A minibinder against a Pseudomonas response regulator domain

The target, a response regulatory domain-containing protein from Pseudomonas: MREWSGKVAVFCENPGLLIEFTRVLNELGYYSLSLCKSVPELIELFEAGGAFEYLIFDGFELGTNSQHLETIAYRFAVTSIIVIADVNSIQRECVFRWASEHRISLGVLQAPLRLSELQLLIGRGNLARASASTAFATTVRL

The starting binder, of 83 residues: SVKDLKVTRSENHAIIRGRVRDLNQAGDLVLSVIRALRRGGFDMIVDIKDEDDNGDRLSVRLTYEGRELEIRLELELSPASLQ

In silico complex, binder last:
Amino acid sequence: MREWSGKVAVFCENPGLLIEFTRVLNELGYYSLSLCKSVPELIELFEAGGAFEYLIFDGFELGTNSQHLETIAYRFAVTSIIVIADVNSIQRECVFRWASEHRISLGVLQAPLRLSELQLLIGRGNLARASASTAFATTVRL
Amino acid sequence: SVKDLKVTRSENHAIIRGRVRDLNQAGDLVLSVIRALRRGGFDMIVDIKDEDDNGDRLSVRLTYEGRELEIRLELELSPASLQ
């Protein structure tokens, strides 16, 4: 098991939504949380040596702020990234292709977020990673 | 910002009580406390409980991994409506 198992980082500009993310994560058994309102703050956490099982990234837009996640995935320790994005089905597939090109284990949630969907996605991601741990696969579509 | 903060402190425990107008203000306060404490570079345990069924009261427990310090925020969500 990686040393950062059970740790979650959350980036969201809406502080009330960060409280709601925390409630959902607590219900899923995650209590070691790093909550950030800005990308510089998020990068600072990683530069200080933070490592996370999940990074939840709100307000994702491919081509606009996706380079931050490319940097994080290339330079730092994060197992899976969950983005919240307002996308149609074609754009959603573009996001998954982008993630594959950058070797990112990615989940995509449709904005506006329904917190039950976050719960289901993390449950599926945990099962998928448990299966992959018996094989050489390093990238999982959540 | 929150104006009616009261702090009760003992050796390894602090309780911050206050009234907030909504969840956004609660979140801002929690983040302000987290940032003040994060200057030490520690990961935090964050545990949030609703204190009643109406969601009018929120308890946030903040502890540092490997430390005995606990900070609890007990917040009442009370819009500034006159009744």

The site spanned a target helix running through Pro15, Ile19, Arg23 and Asn26, the stretch from Tyr31 to Lys37, and nearby Glu41. The binder's first helix laid Leu23, Val30 and Leu31 against this surface, while its third strand, carrying Val46 and Ile48, made backbone hydrogen bonds alongside. Salt bridges lay around the edges.

Structures and verdicts alike were computed, reflecting the predicted quality of the interface without support from experiment. Each mutant carried substitutions in the binder and was compared with the reference, the best design up to that point.

1. Asn24 to Ala, Leu31 to Thr and Met44 to Phe gave a mutant inferior by the score. Alanine could not replace the hydrogen bond from Asn24 to the target's Gly16 backbone. Threonine, shorter and more polar than leucine, kept target Lys37 but lost Leu18 and Leu35. Position 44 also lost its backbone bond to target Leu33, so the cause could not be singled out.

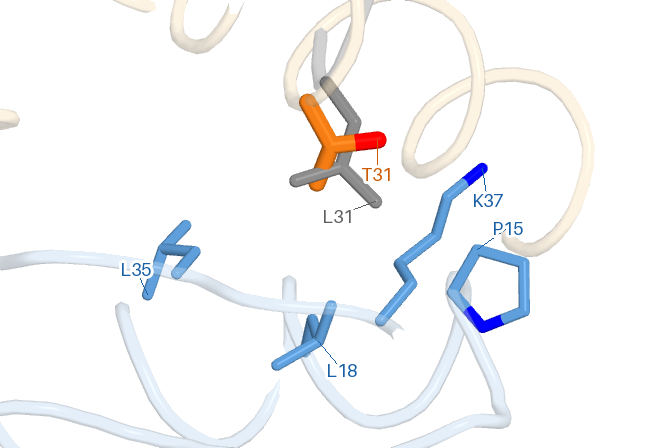
Leu31 to Thr near target Pro15, Leu18, Leu35 and Lys37, with the old side chain gray, the new orange and target residues blue. In every panel, a dashed line is a polar contact in that particular model; some don't hold up in repeat predictions, and the text doesn't count them.

2. With Asn24 to Phe, Asp28 to Ile and Arg38 to Tyr, the mutant was far inferior, and no reliable complex was predicted. The original residues had supplied a hydrogen bond to target Gly16 and salt bridges to Lys37 and Glu41. Bulky, uncharged replacements were presumably ill suited to those polar partners.

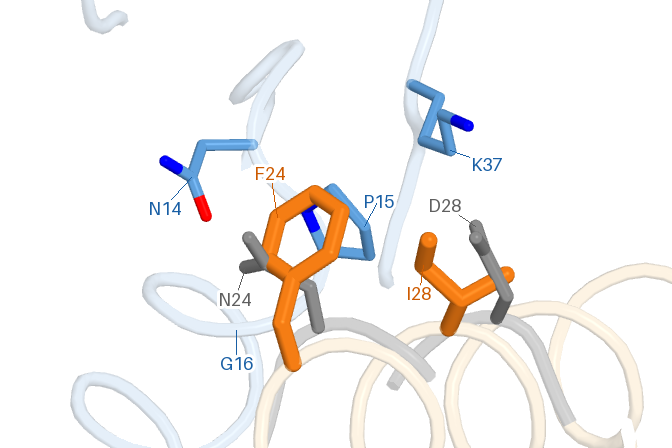
Asn24 to Phe and Asp28 to Ile, overlaid on the earlier pose near target Asn14, Pro15, Gly16 and Lys37.

3. Val46 to Ile and Gly55 to Tyr proved superior by the score, and this mutant became the reference. Isoleucine kept the strand's backbone bonds to target Asn26 and Tyr31 and, one carbon larger, reached Leu35 as well as Thr22 and Leu33. In a binder loop where glycine had made no lasting contact, tyrosine lay against target Glu20 and Arg23 and hydrogen-bonded to the latter. Either addition could have helped.

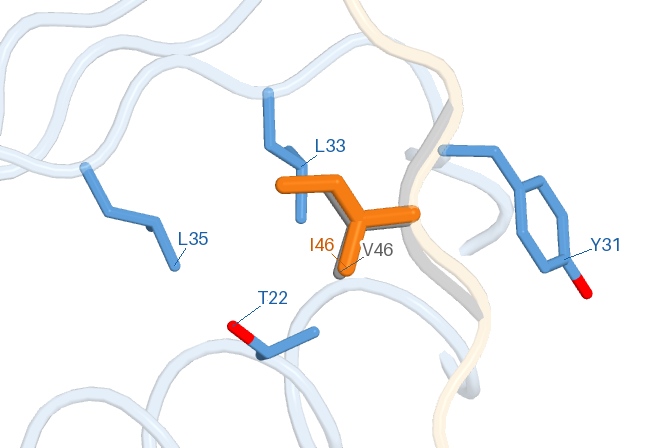
Val46 to Ile among target Thr22, Tyr31, Leu33 and Leu35.

4. The score placed Gly27 to Met, Arg35 to Trp and Tyr55 to Gln far below the reference. Methionine gained packing on target Pro15, Leu18 and Ile19, but the binder's neighboring Val30 lost Ile19, possibly through crowding. Tryptophan traded the salt bridge to target Glu41 for packing and a hydrogen bond to the Leu35 backbone. Glutamine retained none of the tyrosine's contacts.

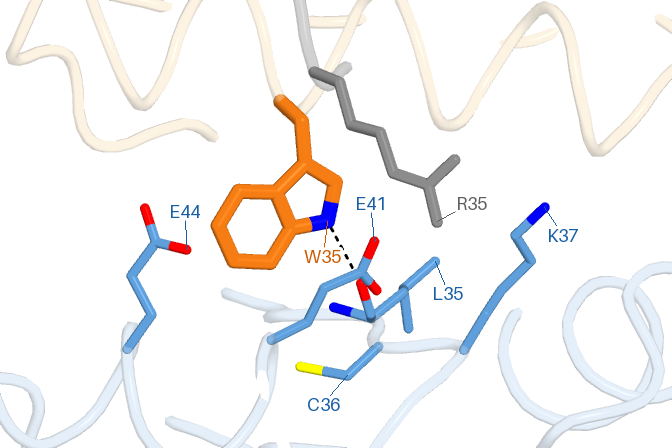
Arg35 to Trp beside target Leu35, Lys37, Glu41 and Glu44.

5. Gly27 to Arg, Ile45 to Thr and Ile48 to Val made a far inferior mutant, which could not be placed on the target with confidence. Gly27 had sat close to target Pro15 and Ile19, an unpromising spot for a long, charged side chain. Valine may also have fallen short of the target's Ile19, Thr22 and Arg23, which Ile48 had covered.

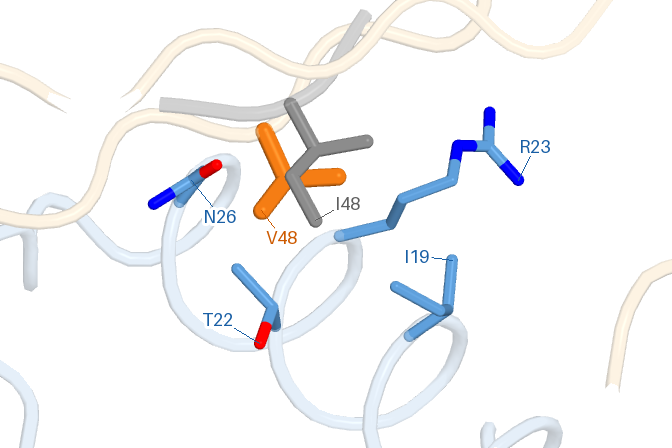
Ile48 to Val, overlaid on the earlier pose near target Ile19, Thr22, Arg23 and Asn26.

6. Leu23 to His with Met44 to Ile was far inferior by the score. Leucine had rested on Gly16, Ile19 and Glu20 of the target helix, whereas the more polar histidine only grazed Gly16. Position 44 again lost its backbone bond to target Leu33.

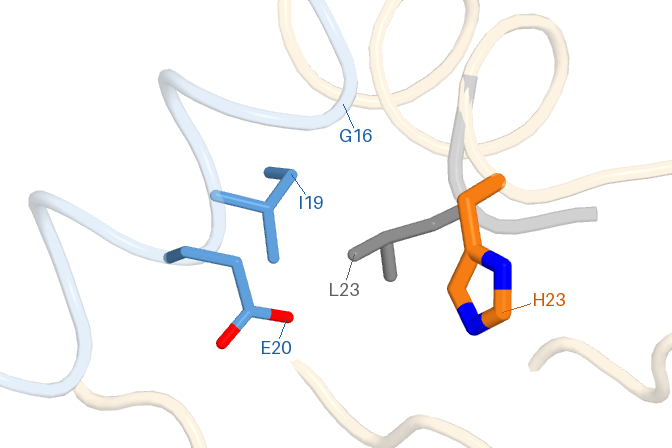
Leu23 to His facing target Gly16, Ile19 and Glu20.

7. An inferior mutant resulted from Arg35 to Ala and Tyr55 to Arg. Alanine removed the salt bridge to target Glu41. Arginine at 55 held neither target Glu20 nor Arg23, perhaps because attraction to the first was offset by repulsion from the second, whereas the neutral ring had accommodated both.

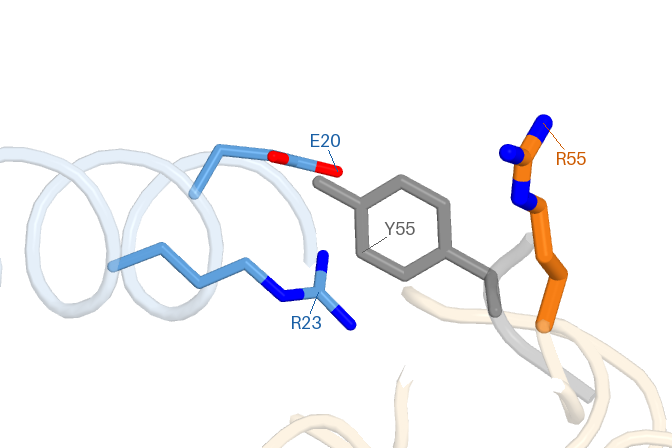
Tyr55 to Arg near target Glu20 and Arg23.

8. Ile46 to Asn, Asp47 to Thr and Tyr55 to Gln left the mutant far inferior. The binder shifted, its strand losing backbone bonds to target Asn26, Tyr31 and Leu33, and both new strand residues merely brushed the surface. A polar amide was probably a poor partner for the target leucines that Ile46 had touched. Glutamine at 55 again found no stable contact.

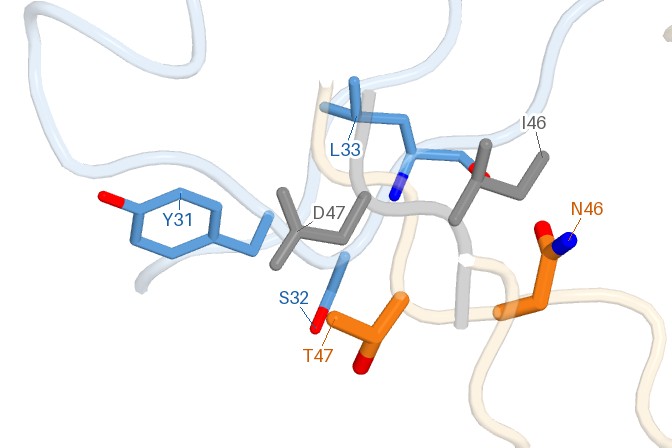
Ile46 to Asn and Asp47 to Thr near target Tyr31, Ser32 and Leu33, with the old binder overlaid on the new pose.

9. For Ile34 to Val, Arg38 to His and Ile48 to Trp, the score was far inferior. Ile34 made no persistent target contact, nor by now did Arg38, and neither did their replacements. Tryptophan still touched target Ile19 and Arg23 but lost Thr22 and the backbone bond to Asn26, suggesting that its bulk kept the strand from seating.

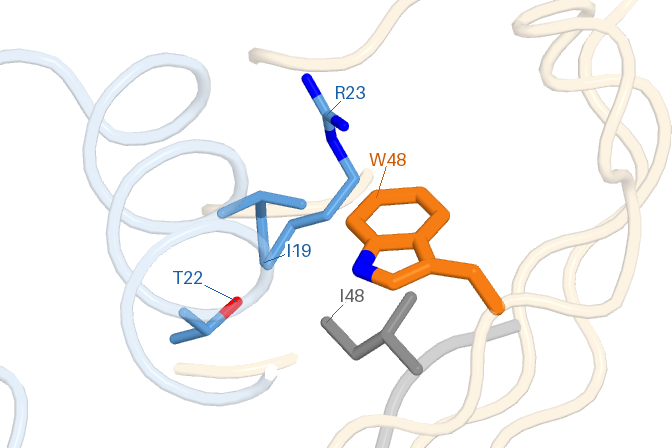
Ile48 to Trp near target Ile19, Thr22 and Arg23, with the old binder overlaid on the new pose.

10. Arg35 to Met and Asp43 to Ile scored about level with the reference, which was retained. Salt bridges to target Glu41 and Lys7 both disappeared, while the loop isoleucine packed against target Lys7, Ser32 and Phe52. Either these peripheral charge pairs contributed little, or the new packing made up for them.

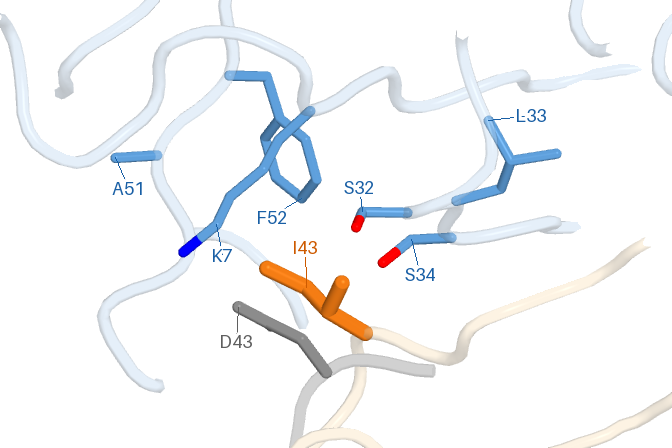
Asp43 to Ile beside target Lys7, Ser32 and Phe52.

11. The mutant bearing Leu23 to Val and Arg38 to Asn was inferior by the score. Valine kept target Gly16 and Ile19 but no longer reached Glu20. Since position 38 had no lasting contact before or after, the shorter side chain at 23 was the likelier cause.

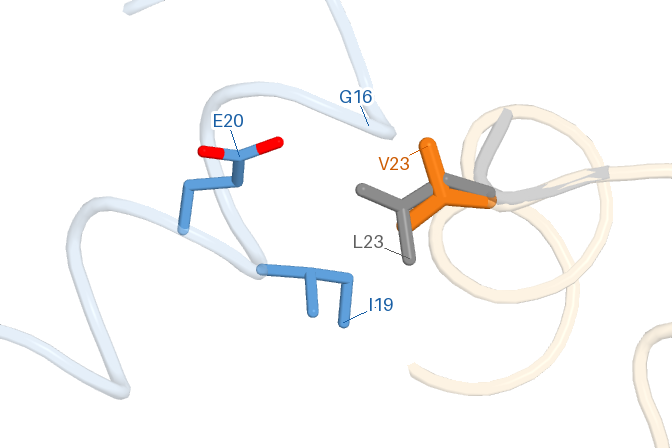
Leu23 to Val facing target Gly16, Ile19 and Glu20.

12. Arg38 to His together with Asp50 to Gly also came out inferior. Position 38 remained disengaged, but glycine gave up the aspartate's packing and salt bridge with target Arg23. That loss was a plausible explanation, though glycine may also have loosened the binder strand.

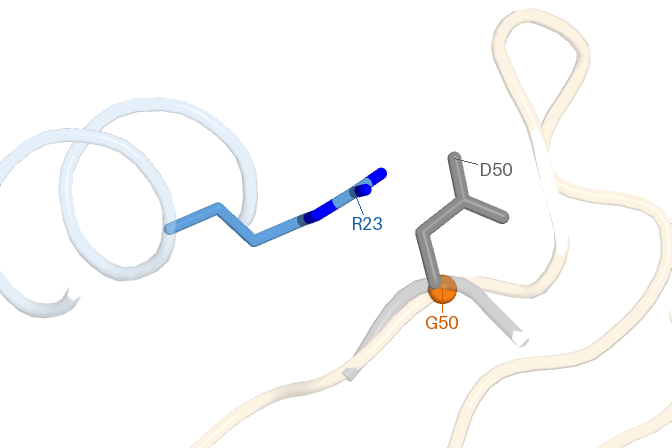
Asp50 to Gly beside target Arg23.

13. Leu23 to Ala, Ile34 to Val and Ile48 to Leu were together far inferior by the score. Leucine at 48 preserved the isoleucine's contacts, and position 34 stayed clear of the target. Alanine, however, lost target Ile19 and Glu20, and the binder's Tyr55 stopped packing on target Arg23. As with valine and histidine, poorer coverage of the target helix from position 23 seemed the best explanation.

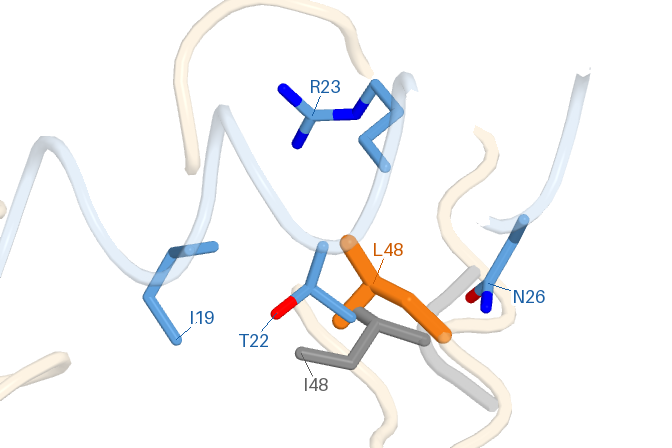
Ile48 to Leu among target Ile19, Thr22, Arg23 and Asn26.

14. Met44 to Pro, Ile45 to Thr and Ser59 to Ala yielded a superior mutant, which became the reference. The contacts did not explain the gain. Proline lost the backbone bond to target Leu33, threonine kept Tyr31 but not Ser32, position 59 lay off the interface, and the binder's Asp43 lost its bridge to target Lys7. Proline may have stiffened the loop leading into the strand, but this was conjecture.

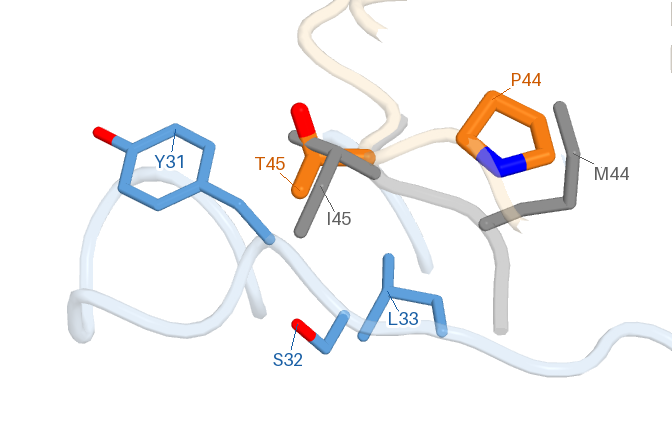
Met44 to Pro and Ile45 to Thr near target Tyr31, Ser32 and Leu33.

15. Glu11 to Lys and Ile46 to Val made little difference to the score, and the reference stood. Position 11 lay away from the target. Valine maintained both backbone bonds while packing on target Thr22 instead of Leu33 and Leu35. Either branched side chain therefore appeared acceptable, which hinted that Tyr55 had supplied much of the gain in mutant 3.

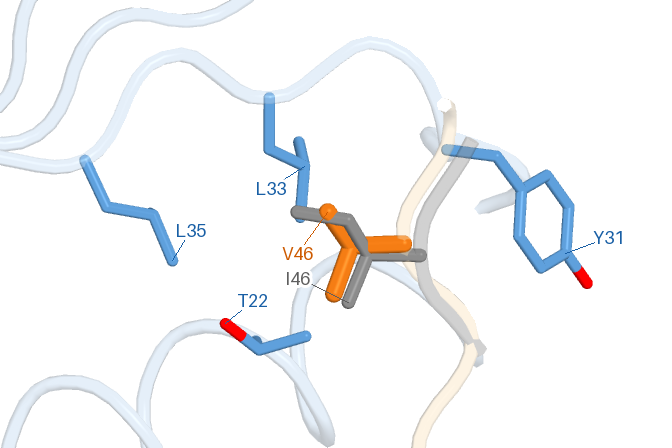
Ile46 to Val among target Thr22, Tyr31, Leu33 and Leu35.

16. Asp28 to Gln, Leu31 to Val and Ile46 to Phe produced a far inferior mutant. Neutral glutamine forfeited the salt bridge to target Lys37. Valine at 31, like threonine earlier, missed target Leu18 and Leu35, and phenylalanine also lost Leu35 despite keeping the backbone bonds. Thinner coverage of this hydrophobic patch probably added to the cost of the missing charge.

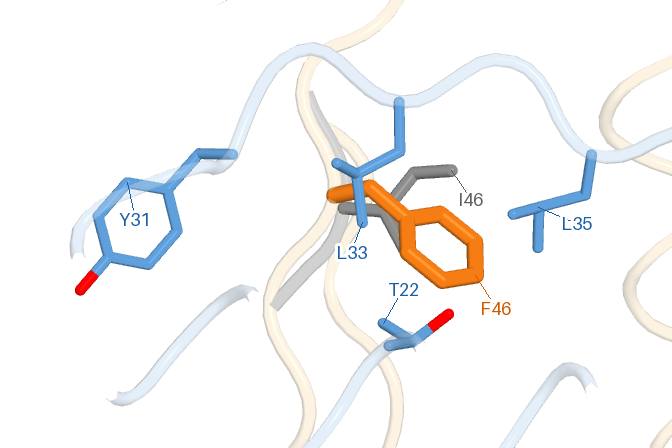
Ile46 to Phe among target Thr22, Tyr31, Leu33 and Leu35.

17. By the score, Ile46 to Ser with Ile48 to Lys was far inferior, and no dependable binding mode emerged. The isoleucines had covered target Leu33, Leu35, Ile19 and Thr22. A small hydroxyl group and a positive charge, the latter near target Arg23, presumably could not replace that nonpolar surface.

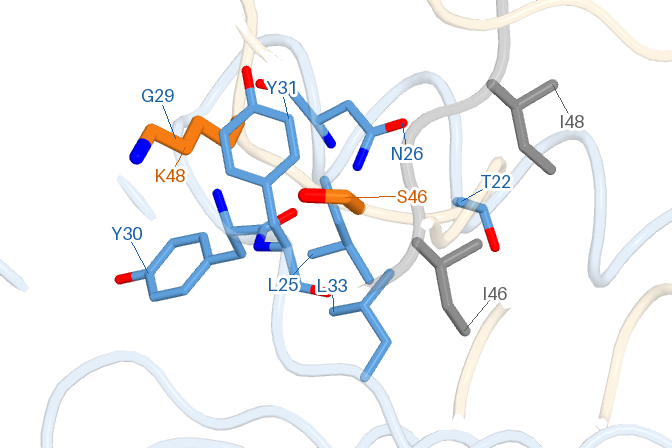
Ile46 to Ser and Ile48 to Lys, overlaid on the earlier pose near target Thr22, Asn26, Tyr31 and Leu33.

18. Glu11 to Gly, Arg39 to Ala and Pro79 to Ala left the score essentially unchanged and were not carried forward. None of these positions engaged the target before or after, consistent with their tolerance of quite different side chains.

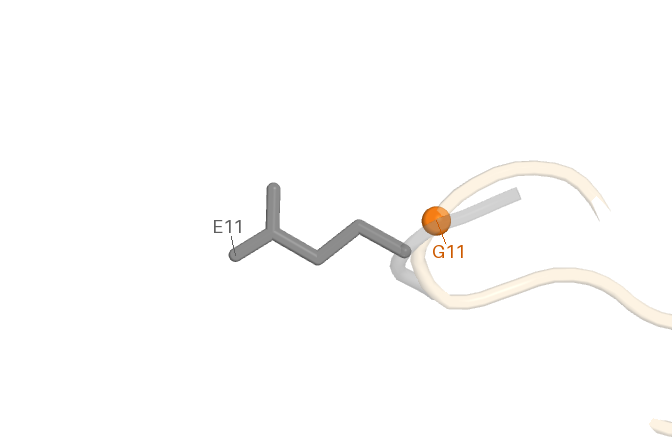
Glu11 to Gly, with no target residue close enough to be drawn.

19. Asn24 to Ala, Val30 to Pro and Asp50 to Lys gave a far inferior mutant with no trustworthy predicted complex. Alanine removed the side chain that bonded to target Gly16. Proline could have kinked the binder helix where valine had touched target Ile19, and lysine would have faced the like charge of target Arg23.

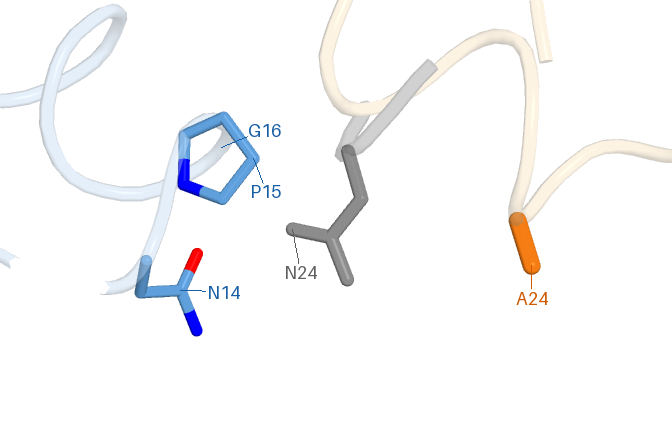
Asn24 to Ala, overlaid on the earlier pose near target Asn14, Pro15 and Gly16.

The best design overall was mutant 14, far superior to the start by the score and with a confidently predicted interface. It carried Met44 to Pro, Ile45 to Thr, Val46 to Ile, Gly55 to Tyr and Ser59 to Ala.

Its sequence: SVKDLKVTRSENHAIIRGRVRDLNQAGDLVLSVIRALRRGGFDPTIDIKDEDDNYDRLAVRLTYEGRELEIRLELELSPASLQ

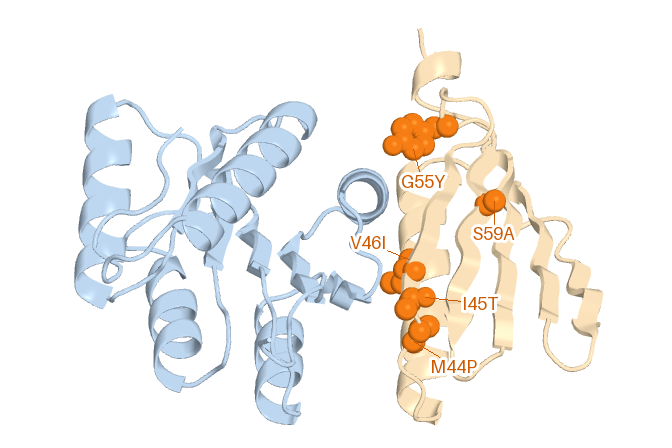
The final complex, target pale blue and binder pale orange, with side chains that differ from the start as orange spheres.

Although substitutions were always tested in combination, the predictions favored a consistent pattern of medium-sized aliphatic side chains at the center. On the binder helix, Leu23 covered target Gly16, Ile19 and Glu20, Val30 touched Ile19, and Leu31 reached Leu18 and Leu35. On the strand, Ile or Val at 46 and Ile at 48 supplied packing while their backbones bonded to target Tyr31 and Asn26.

Around this core, the predictions favored Asn24 against the target's Gly16 backbone, Asp28 opposite target Lys37, and Asp50 and Tyr55 beside target Arg23. The binder's bridges to target Glu41 and Lys7 appeared more negotiable, as did the backbone bond from position 44. The changes to avoid, on this computed evidence, were shorter or polar residues at 23 and 31, polar or aromatic ones at 46 and 48, large ones at 27, proline within the helix, and positive charge facing the target's Arg23.